Researcher: The most distinctive feature of this site is a phenylalanine on a target helix, which much of the binder gathers around. The target is a BrnT family toxin from Burkholderiales, and the binder is a nanobody. Both are numbered sequentially along the chains given here.

Target sequence: MPIWDEPKRRENIRKHGYDFPGCERIFDGPVWVYEDKRVAYGELRLCAVGWFQGQVMHMTYTEREDDFQVISLREAEKYEVSKFFQEVPY

Starting nanobody: QVQLVESGGGLVQAGGSLRLSCAASGSTDSILFMGWYRQAPGKERELVAAIMIRDGDAYYADSVKGRFTISRDNAKNTVYLQMNSLKPEDTAVYYCAAFAEGADGFYWGQGTQVTVSS

The two are predicted to dock like this:
Amino acid sequence: MPIWDEPKRRENIRKHGYDFPGCERIFDGPVWVYEDKRVAYGELRLCAVGWFQGQVMHMTYTEREDDFQVISLREAEKYEVSKFFQEVPY
Amino acid sequence: QVQLVESGGGLVQAGGSLRLSCAASGSTDSILFMGWYRQAPGKERELVAAIMIRDGDAYYADSVKGRFTISRDNAKNTVYLQMNSLKPEDTAVYYCAAFAEGADGFYWGQGTQVTVSS
Repeated sequence: MPIWDEPKRRENIRKHGYDFPGCERIFDGPVWVYEDKRVAYGELRLCAVGWFQGQVMHMTYTEREDDFQVISLREAEKYEVSKFFQEVPY
Repeated sequence: QVQLVESGGGLVQAGGSLRLSCAASGSTDSILFMGWYRQAPGKERELVAAIMIRDGDAYYADSVKGRFTISRDNAKNTVYLQMNSLKPEDTAVYYCAAFAEGADGFYWGQGTQVTVSS
């Protein structure tokens, strides 16, 4: 189950136009997951590039025991889409 | 369900050109991308080119940029791969791929052989 901070959810809608509910569906299809190396803290942050609402989306999240915390959700940039097609298994 | 049928493969001299076609049928309204992957003997299947169905944006492997062009005929659910300046290294079975919304993986065609002689 996804969890989130309510202020982060509202900021994401304002900045990117996407809401967090249903974001877990990015994992239902082909997805490329990589570590967010911009984060130097003790908690691992991950990025998932995959399909959400008919678009290739980029989600930043961190794993929890039974859940994950979504931090941002936006359309993937062109280089991220390119990498997605290169990395996603057939 | 989606079915993909490739055509246009064959034998060609280095420096030559080929045009591959892939026709989609079945539940095509939900297709989000179509593309081409290739597999040479003893190697893993790799991206060649992909095209997003809605906006027509194309993505290419570095090894084919400037030589190959993917395009789509929206009215016919068909994608094409124009392959120019072919090299022996392009020799492979070329597979059409598609992804449809809600699927858990790609749909694949049967493959078409491309052989580039030196």

That phenylalanine is F85. What surrounds it?

Modeller: In the nanobody, F33 in CDR1, A50, M52 and Y59 in CDR2, and framework L47 all pack on target F85, while the side chain of framework Y37 hydrogen-bonds to its backbone. Next to it is target W51, on a strand, touched by the nanobody's L32, F33, M52 and F99. In CDR3, F99 and F106 also reach target P30. Structures and binding outcomes alike are computed; no measured affinity stands behind any of them. Each mutant is built on the parent sequence, meaning the best predicted so far, and replaces it only if predicted to bind better.

Researcher: Start with F33N/A50R, in CDR1 and CDR2. Is that mutant an improvement over the parent sequence?

Modeller: No, it's a large step backward in predicted binding. In the parent sequence, F33 packs on target W51 and F85, and A50 packs on F85. The mutant gives no reliable pose, so its new contacts can't be described. A likely reason is that polar asparagine and charged arginine suit this greasy surface poorly, though the pair can't be separated.

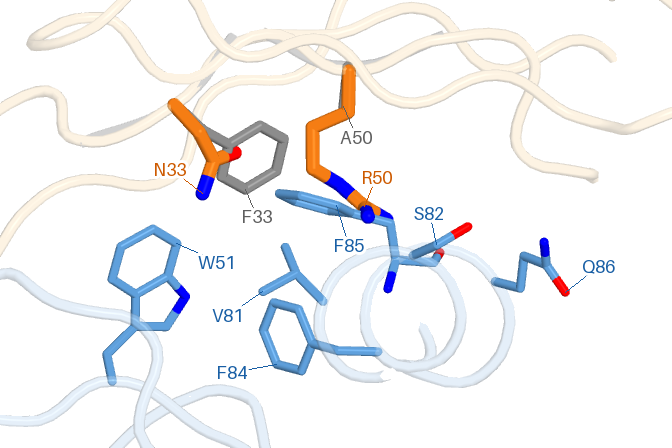
Nanobody substitutions F33N and A50R, old side chains gray and new ones orange, laid onto the earlier pose near target residues W51, F84 and F85 in blue. Only one of the repeated predictions is pictured each time, with dashes for its possible hydrogen bonds; the description keeps to bonds found in a majority of the models.

Researcher: Next, M52I in CDR2 with G105D in CDR3. Is it worth pursuing for binding?

Modeller: Yes, it's predicted to bind better, so both substitutions carry forward into a new parent sequence. M52 packs on target W51 and F85; I52 keeps only F85. Residue 105 makes only slight contact with target P30, before and after. The contacts don't explain the gain, and nothing here says which substitution earns it.

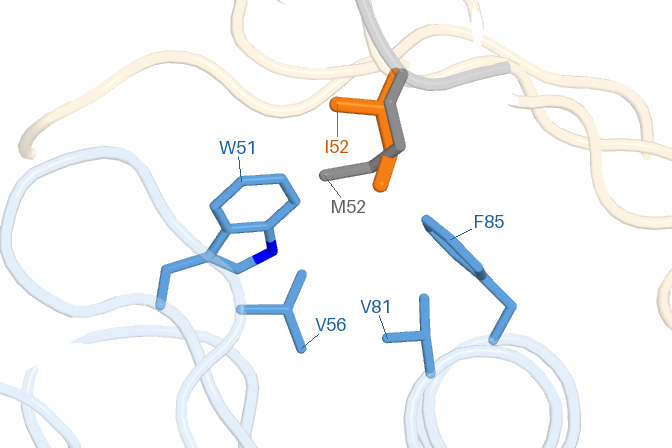
Nanobody substitution M52I beside target residues W51, V56, V81 and F85.

Researcher: Now I52M/E101A/D104S/D105G, which restores the original residues at 52 and 105 and changes two more in CDR3. Which direction does the affinity move?

Modeller: Downward, by prediction. M52 regains target W51 and keeps F85, but A101 loses E101's light touch on target G54. S104 still grazes target D28, G29 and P30, as D104 does, and G105 still grazes P30. Undoing the previous gain may account for the loss, but four substitutions move together.

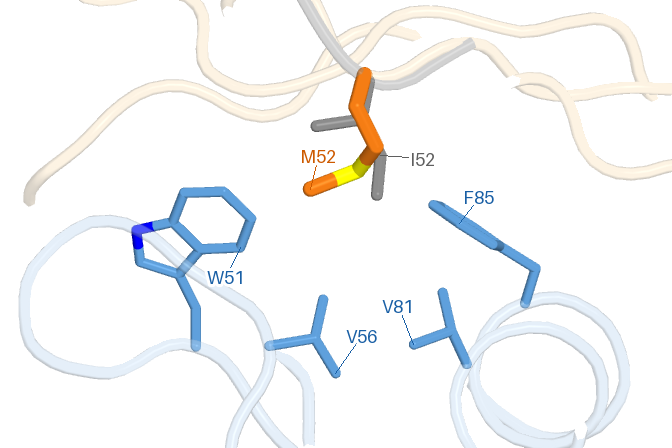
Nanobody substitution I52M beside target residues W51, V56, V81 and F85.

Researcher: A50D, alone in CDR2. Does it improve on the parent sequence?

Modeller: No, the prediction is a large step backward. A50 is a small, nonpolar contact for target F85. With D50 no dependable pose emerges. The probable problem is a negative charge placed where the partner is a hydrophobic ring.

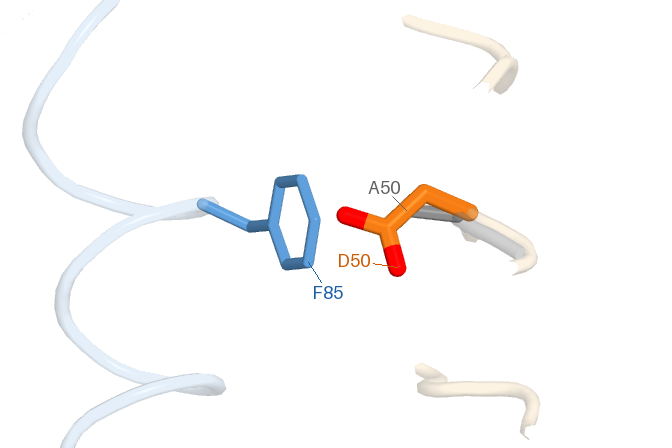
Nanobody substitution A50D, laid onto the earlier pose, with target residue F85.

Researcher: F33L in CDR1 trades an aromatic side chain for an aliphatic one. Is it worth pursuing?

Modeller: No, it's predicted to bind worse. Yet L33 packs on target W51 and F85, just as F33 does. The contact list doesn't explain the drop.

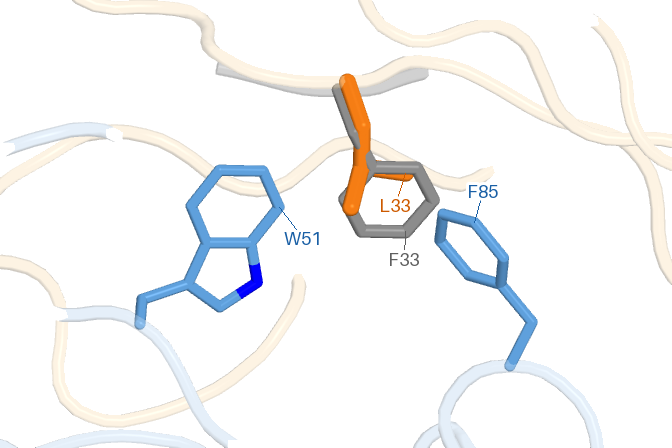
Nanobody substitution F33L beside target residues W51 and F85.

Researcher: A50I keeps position 50 nonpolar but makes it larger. Where does the affinity go?

Modeller: Downward, the model predicts. I50 still packs on target F85, but the nanobody's Y59 loses its own contact with that residue. The extra bulk may be disturbing its neighbor, a cost that A50 avoids.

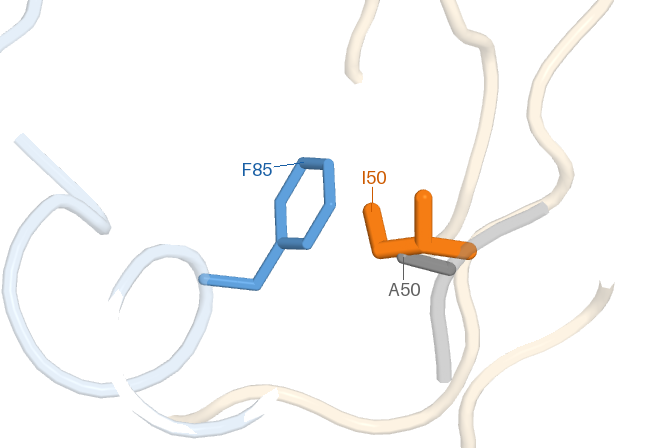
Nanobody substitution A50I with target residue F85.

Researcher: Take L32M/A50I/Y59W/F99Y, spread over all three CDRs. Is it an improvement?

Modeller: No, it's a predicted step backward. M32 keeps target W51 but loses L32's contact with G54. I50 stays on F85. W59 holds K78, V81 and F85 but gives up Y59's contact with S82. Y99 keeps F99's partners, P30 and W51, and the nanobody's F33 gains F84. A50I is already unfavorable alone, so it may contribute here; the other three can't be judged separately.

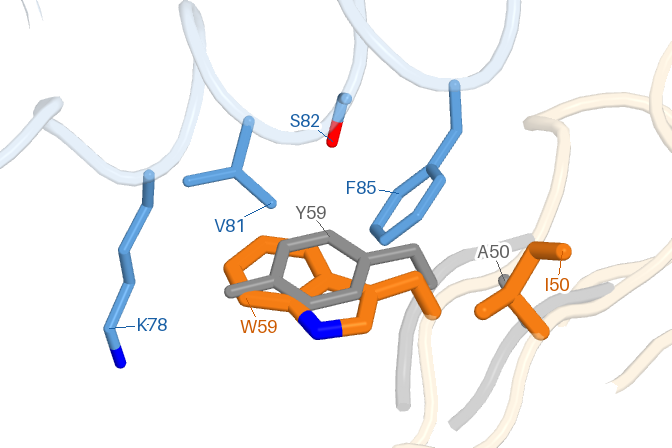
Nanobody substitutions Y59W and A50I beside target residues K78, V81, S82 and F85.

Researcher: L32K/F33N puts two polar side chains next to each other in CDR1. Worth pursuing?

Modeller: No, it's predicted to bind far worse. L32 packs on target W51 and G54, and F33 on W51 and F85. No credible pose remains to show what K32 and N33 do. Swapping two hydrophobic side chains for a charged one and a polar one probably costs nonpolar contact with W51 and F85, but the shares are unknown.

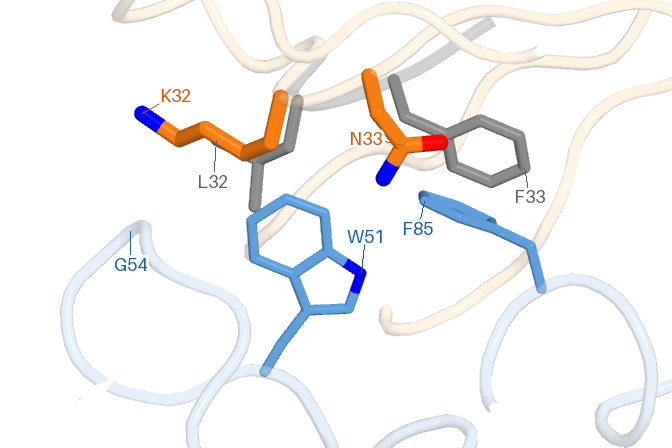
Nanobody substitutions F33N and L32K near target residues W51, G54 and F85.

Researcher: F33W/A50Y goes the other way, with large aromatics in CDR1 and CDR2. Which direction?

Modeller: Sharply downward, in the prediction. The parent's F33 meets target W51 and F85, and A50 meets F85, but the mutant has no pose worth interpreting. Too much bulk around F85 is a plausible cause, and A50I points the same way for position 50. W33 isn't tested apart from Y50.

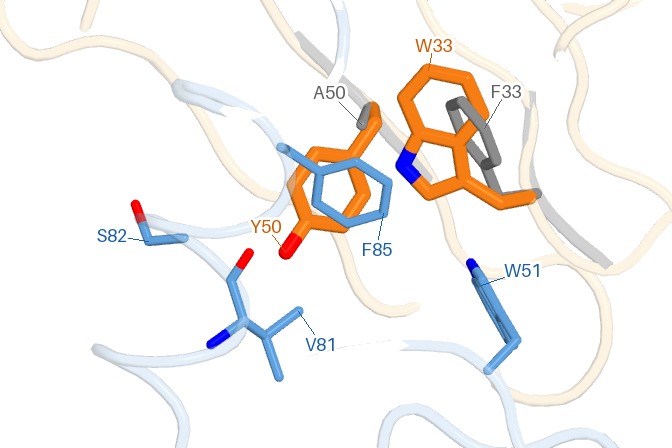
Nanobody substitutions A50Y and F33W, laid onto the earlier pose, near target residues W51, V81, S82 and F85.

Researcher: I52M/R54S/F99R/D104S changes two CDR2 and two CDR3 positions. Does it beat the parent sequence?

Modeller: No, it's a large predicted step backward, and the nanobody sits in a different pose. M52 now packs on target P30 and W51 instead of F85. S54 loses R54's faint contacts with G54 and Q55, and S104 loses D104's with D28, G29 and P30. The R99 side chain hydrogen-bonds to the backbone of Q86 and V88, whereas F99 packs on P30 and W51. Those new hydrogen bonds evidently don't make up for the rest, but no single substitution can be blamed.

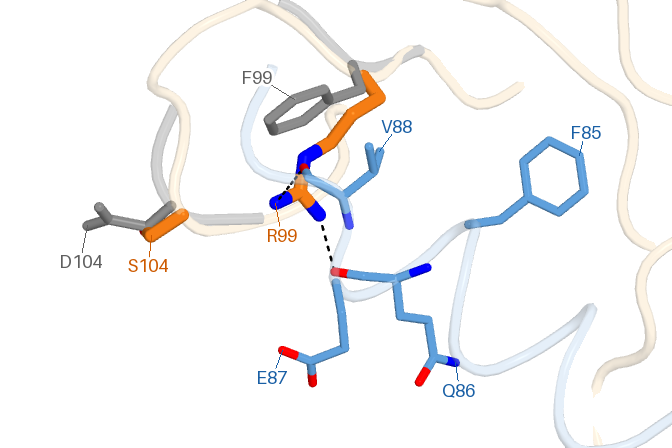
Nanobody substitutions F99R and D104S, with the old binder laid onto the new pose, near target residues F85, Q86, E87 and V88.

Researcher: I52D/Y59Q/F99L/D104S, again across CDR2 and CDR3. Worth pursuing?

Modeller: No, it's predicted to bind far worse. The parent's I52 packs on target F85; Y59 on K78, V81, S82 and F85; F99 on P30 and W51; D104 only skims D28, G29 and P30. None of the replacements has a pose to trust. A charge at 52 and a polar amide at 59 probably fit the hydrophobic parts of this surface badly, though the four changes are inseparable.

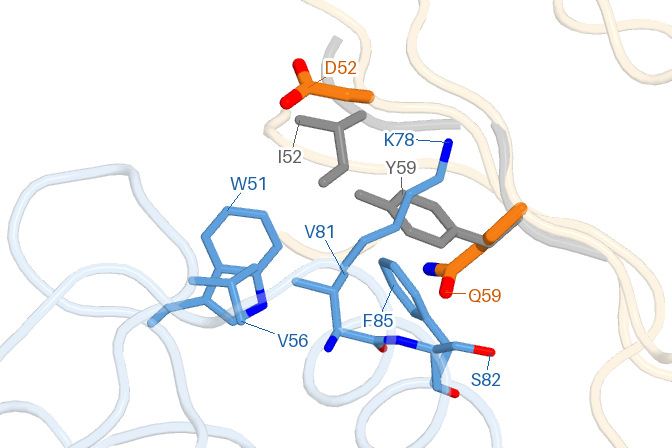
Nanobody substitutions Y59Q and I52D, laid onto the earlier pose, near target residues W51, V56, K78, V81, S82 and F85.

Researcher: D104S by itself, in CDR3. Which way does affinity move?

Modeller: Upward, by prediction, and S104 joins the parent sequence. Like D104, it only grazes target D28, G29 and P30, so the contacts look the same. Removing a negative charge near the target's own negative D28 may ease repulsion. Its presence in earlier losing mutants therefore says little against it.

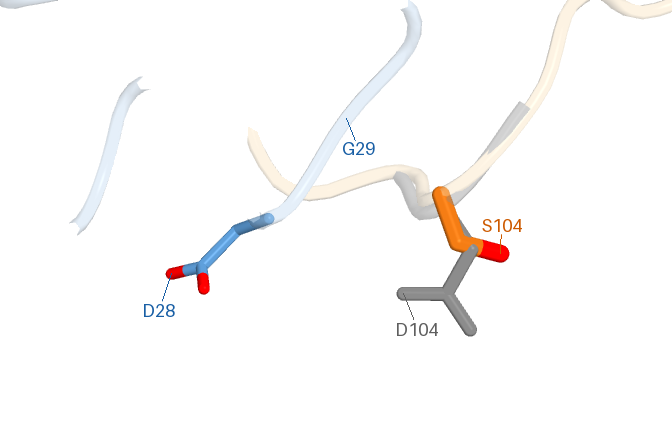
Nanobody substitution D104S near target residues D28 and G29.

Researcher: F99K, a single charged replacement in CDR3. Is it an improvement?

Modeller: No, it's a step backward in the prediction. K99 still packs on target P30 and W51, and the nanobody's W108 gains Y90. Perhaps a charged, flexible chain is a poorer partner for W51 than an aromatic ring, even with the same residues in reach.

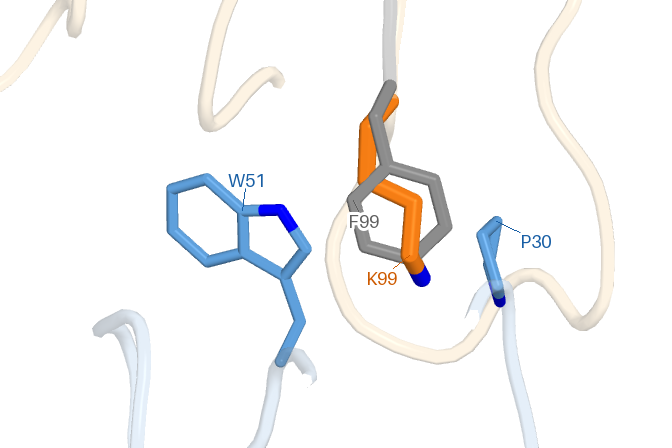
Nanobody substitution F99K beside target residues P30 and W51.

Researcher: L32M/F33Y, both in CDR1. Worth pursuing?

Modeller: No, it's predicted to bind worse. Y33 keeps target W51 and F85 and adds F84. But M32 loses L32's contact with G54, and elsewhere in the nanobody I52 lets go of W51 and R54 of Q55. Those losses may outweigh the gain; the two substitutions aren't separated.

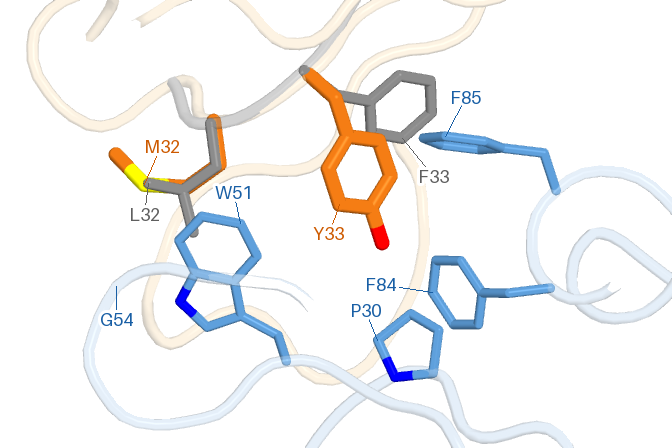
Nanobody substitutions F33Y and L32M near target residues P30, W51, G54, F84 and F85.

Researcher: F99A trims the same CDR3 position to a methyl group. Which direction?

Modeller: Downward, as predicted. F99 packs on target P30 and W51; A99 only brushes P30. The nanobody's F33 picks up F84, while L32 loses G54. Alanine is probably too small to cover W51 from here.

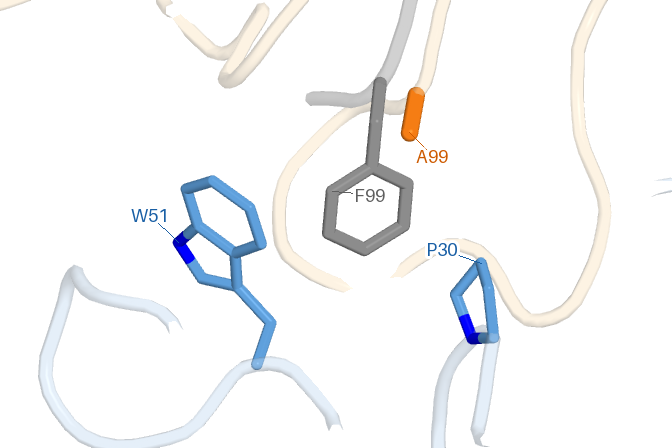
Nanobody substitution F99A near target residues P30 and W51.

Researcher: F33V/F106W shrinks a CDR1 side chain and enlarges a CDR3 one. Does it improve on the parent sequence?

Modeller: No, it's predicted to be on par, so the parent sequence stays. V33 keeps target W51 and F85. F106 packs on P30, F84 and V88; W106 holds P30 and takes up F85 instead of the other two. The nanobody's I52 also loses W51. Gains and losses may cancel, but the pair hides each one's effect.

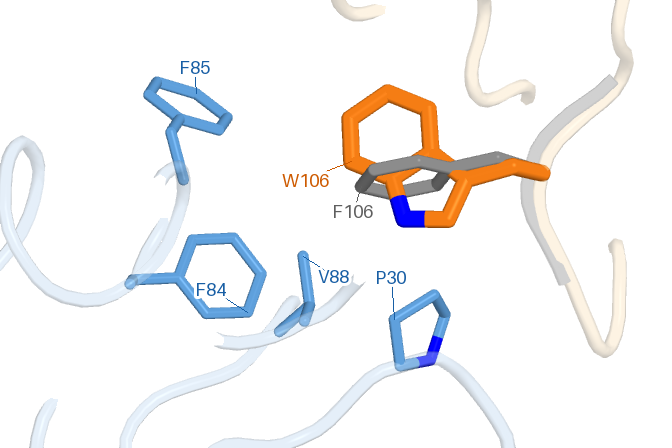
Nanobody substitution F106W near target residues P30, F84, F85 and V88.

Researcher: T28I/F33A/F99Y/F106V, two substitutions in CDR1 and two in CDR3. Worth pursuing?

Modeller: Yes, it's predicted to bind better, and all four carry forward. A33 still packs on target W51 and F85. Y99 keeps P30 and W51 and adds F84 and F85. V106 keeps P30 and exchanges F84 and V88 for P89. Residue 28 has no steady target contact either way, and I52 loses W51. The wider reach of the aromatic Y99 may help, but no single substitution can claim the gain.

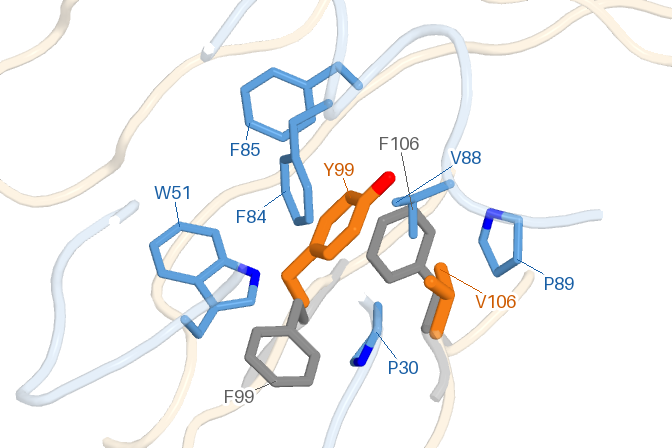
Nanobody substitutions F99Y and F106V near target residues P30, W51, F84, F85, V88 and P89.

Researcher: Which sequence stands as the overall best?

Modeller: That mutant, predicted to bind far better than the starting nanobody. It carries T28I, F33A, M52I, F99Y, D104S, G105D and F106V.

Final nanobody: QVQLVESGGGLVQAGGSLRLSCAASGSIDSILAMGWYRQAPGKERELVAAIIIRDGDAYYADSVKGRFTISRDNAKNTVYLQMNSLKPEDTAVYYCAAYAEGASDVYWGQGTQVTVSS

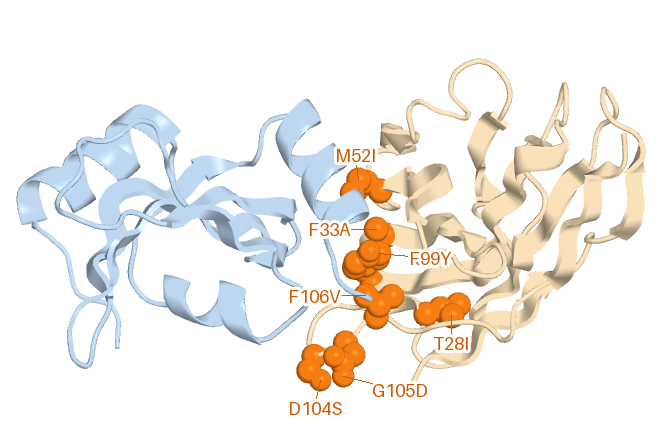
The whole final complex, target pale blue and nanobody pale orange, with side chains that differ from the start shown as orange spheres.

Researcher: So what does this target want from a binder?

Modeller: The predictions favor a nonpolar surface around target F85 and W51, with an aromatic side chain reaching across from CDR3. At nanobody position 50, keep alanine: isoleucine and aspartate each lose ground alone. At 99, favor an aromatic; lysine and alanine are both worse alone, and tyrosine appears in the best design, though also in a losing combination. At 59, tyrosine covers K78, V81, S82 and F85, and its replacements were tried only in losing groups.

Position 33 is subtler. Leucine alone is worse, yet valine holds level and alanine does well in company, so size alone doesn't settle it. Asparagine there appears only in mutants that fare far worse, each time with a second disruptive change. At 52, isoleucine is favored, but never tested alone; at 106, valine and tryptophan are both tolerated in combination. Near D28, serine at 104 is preferred to aspartate. Above all, avoid placing charge against F85 or crowding it with bulk from position 50.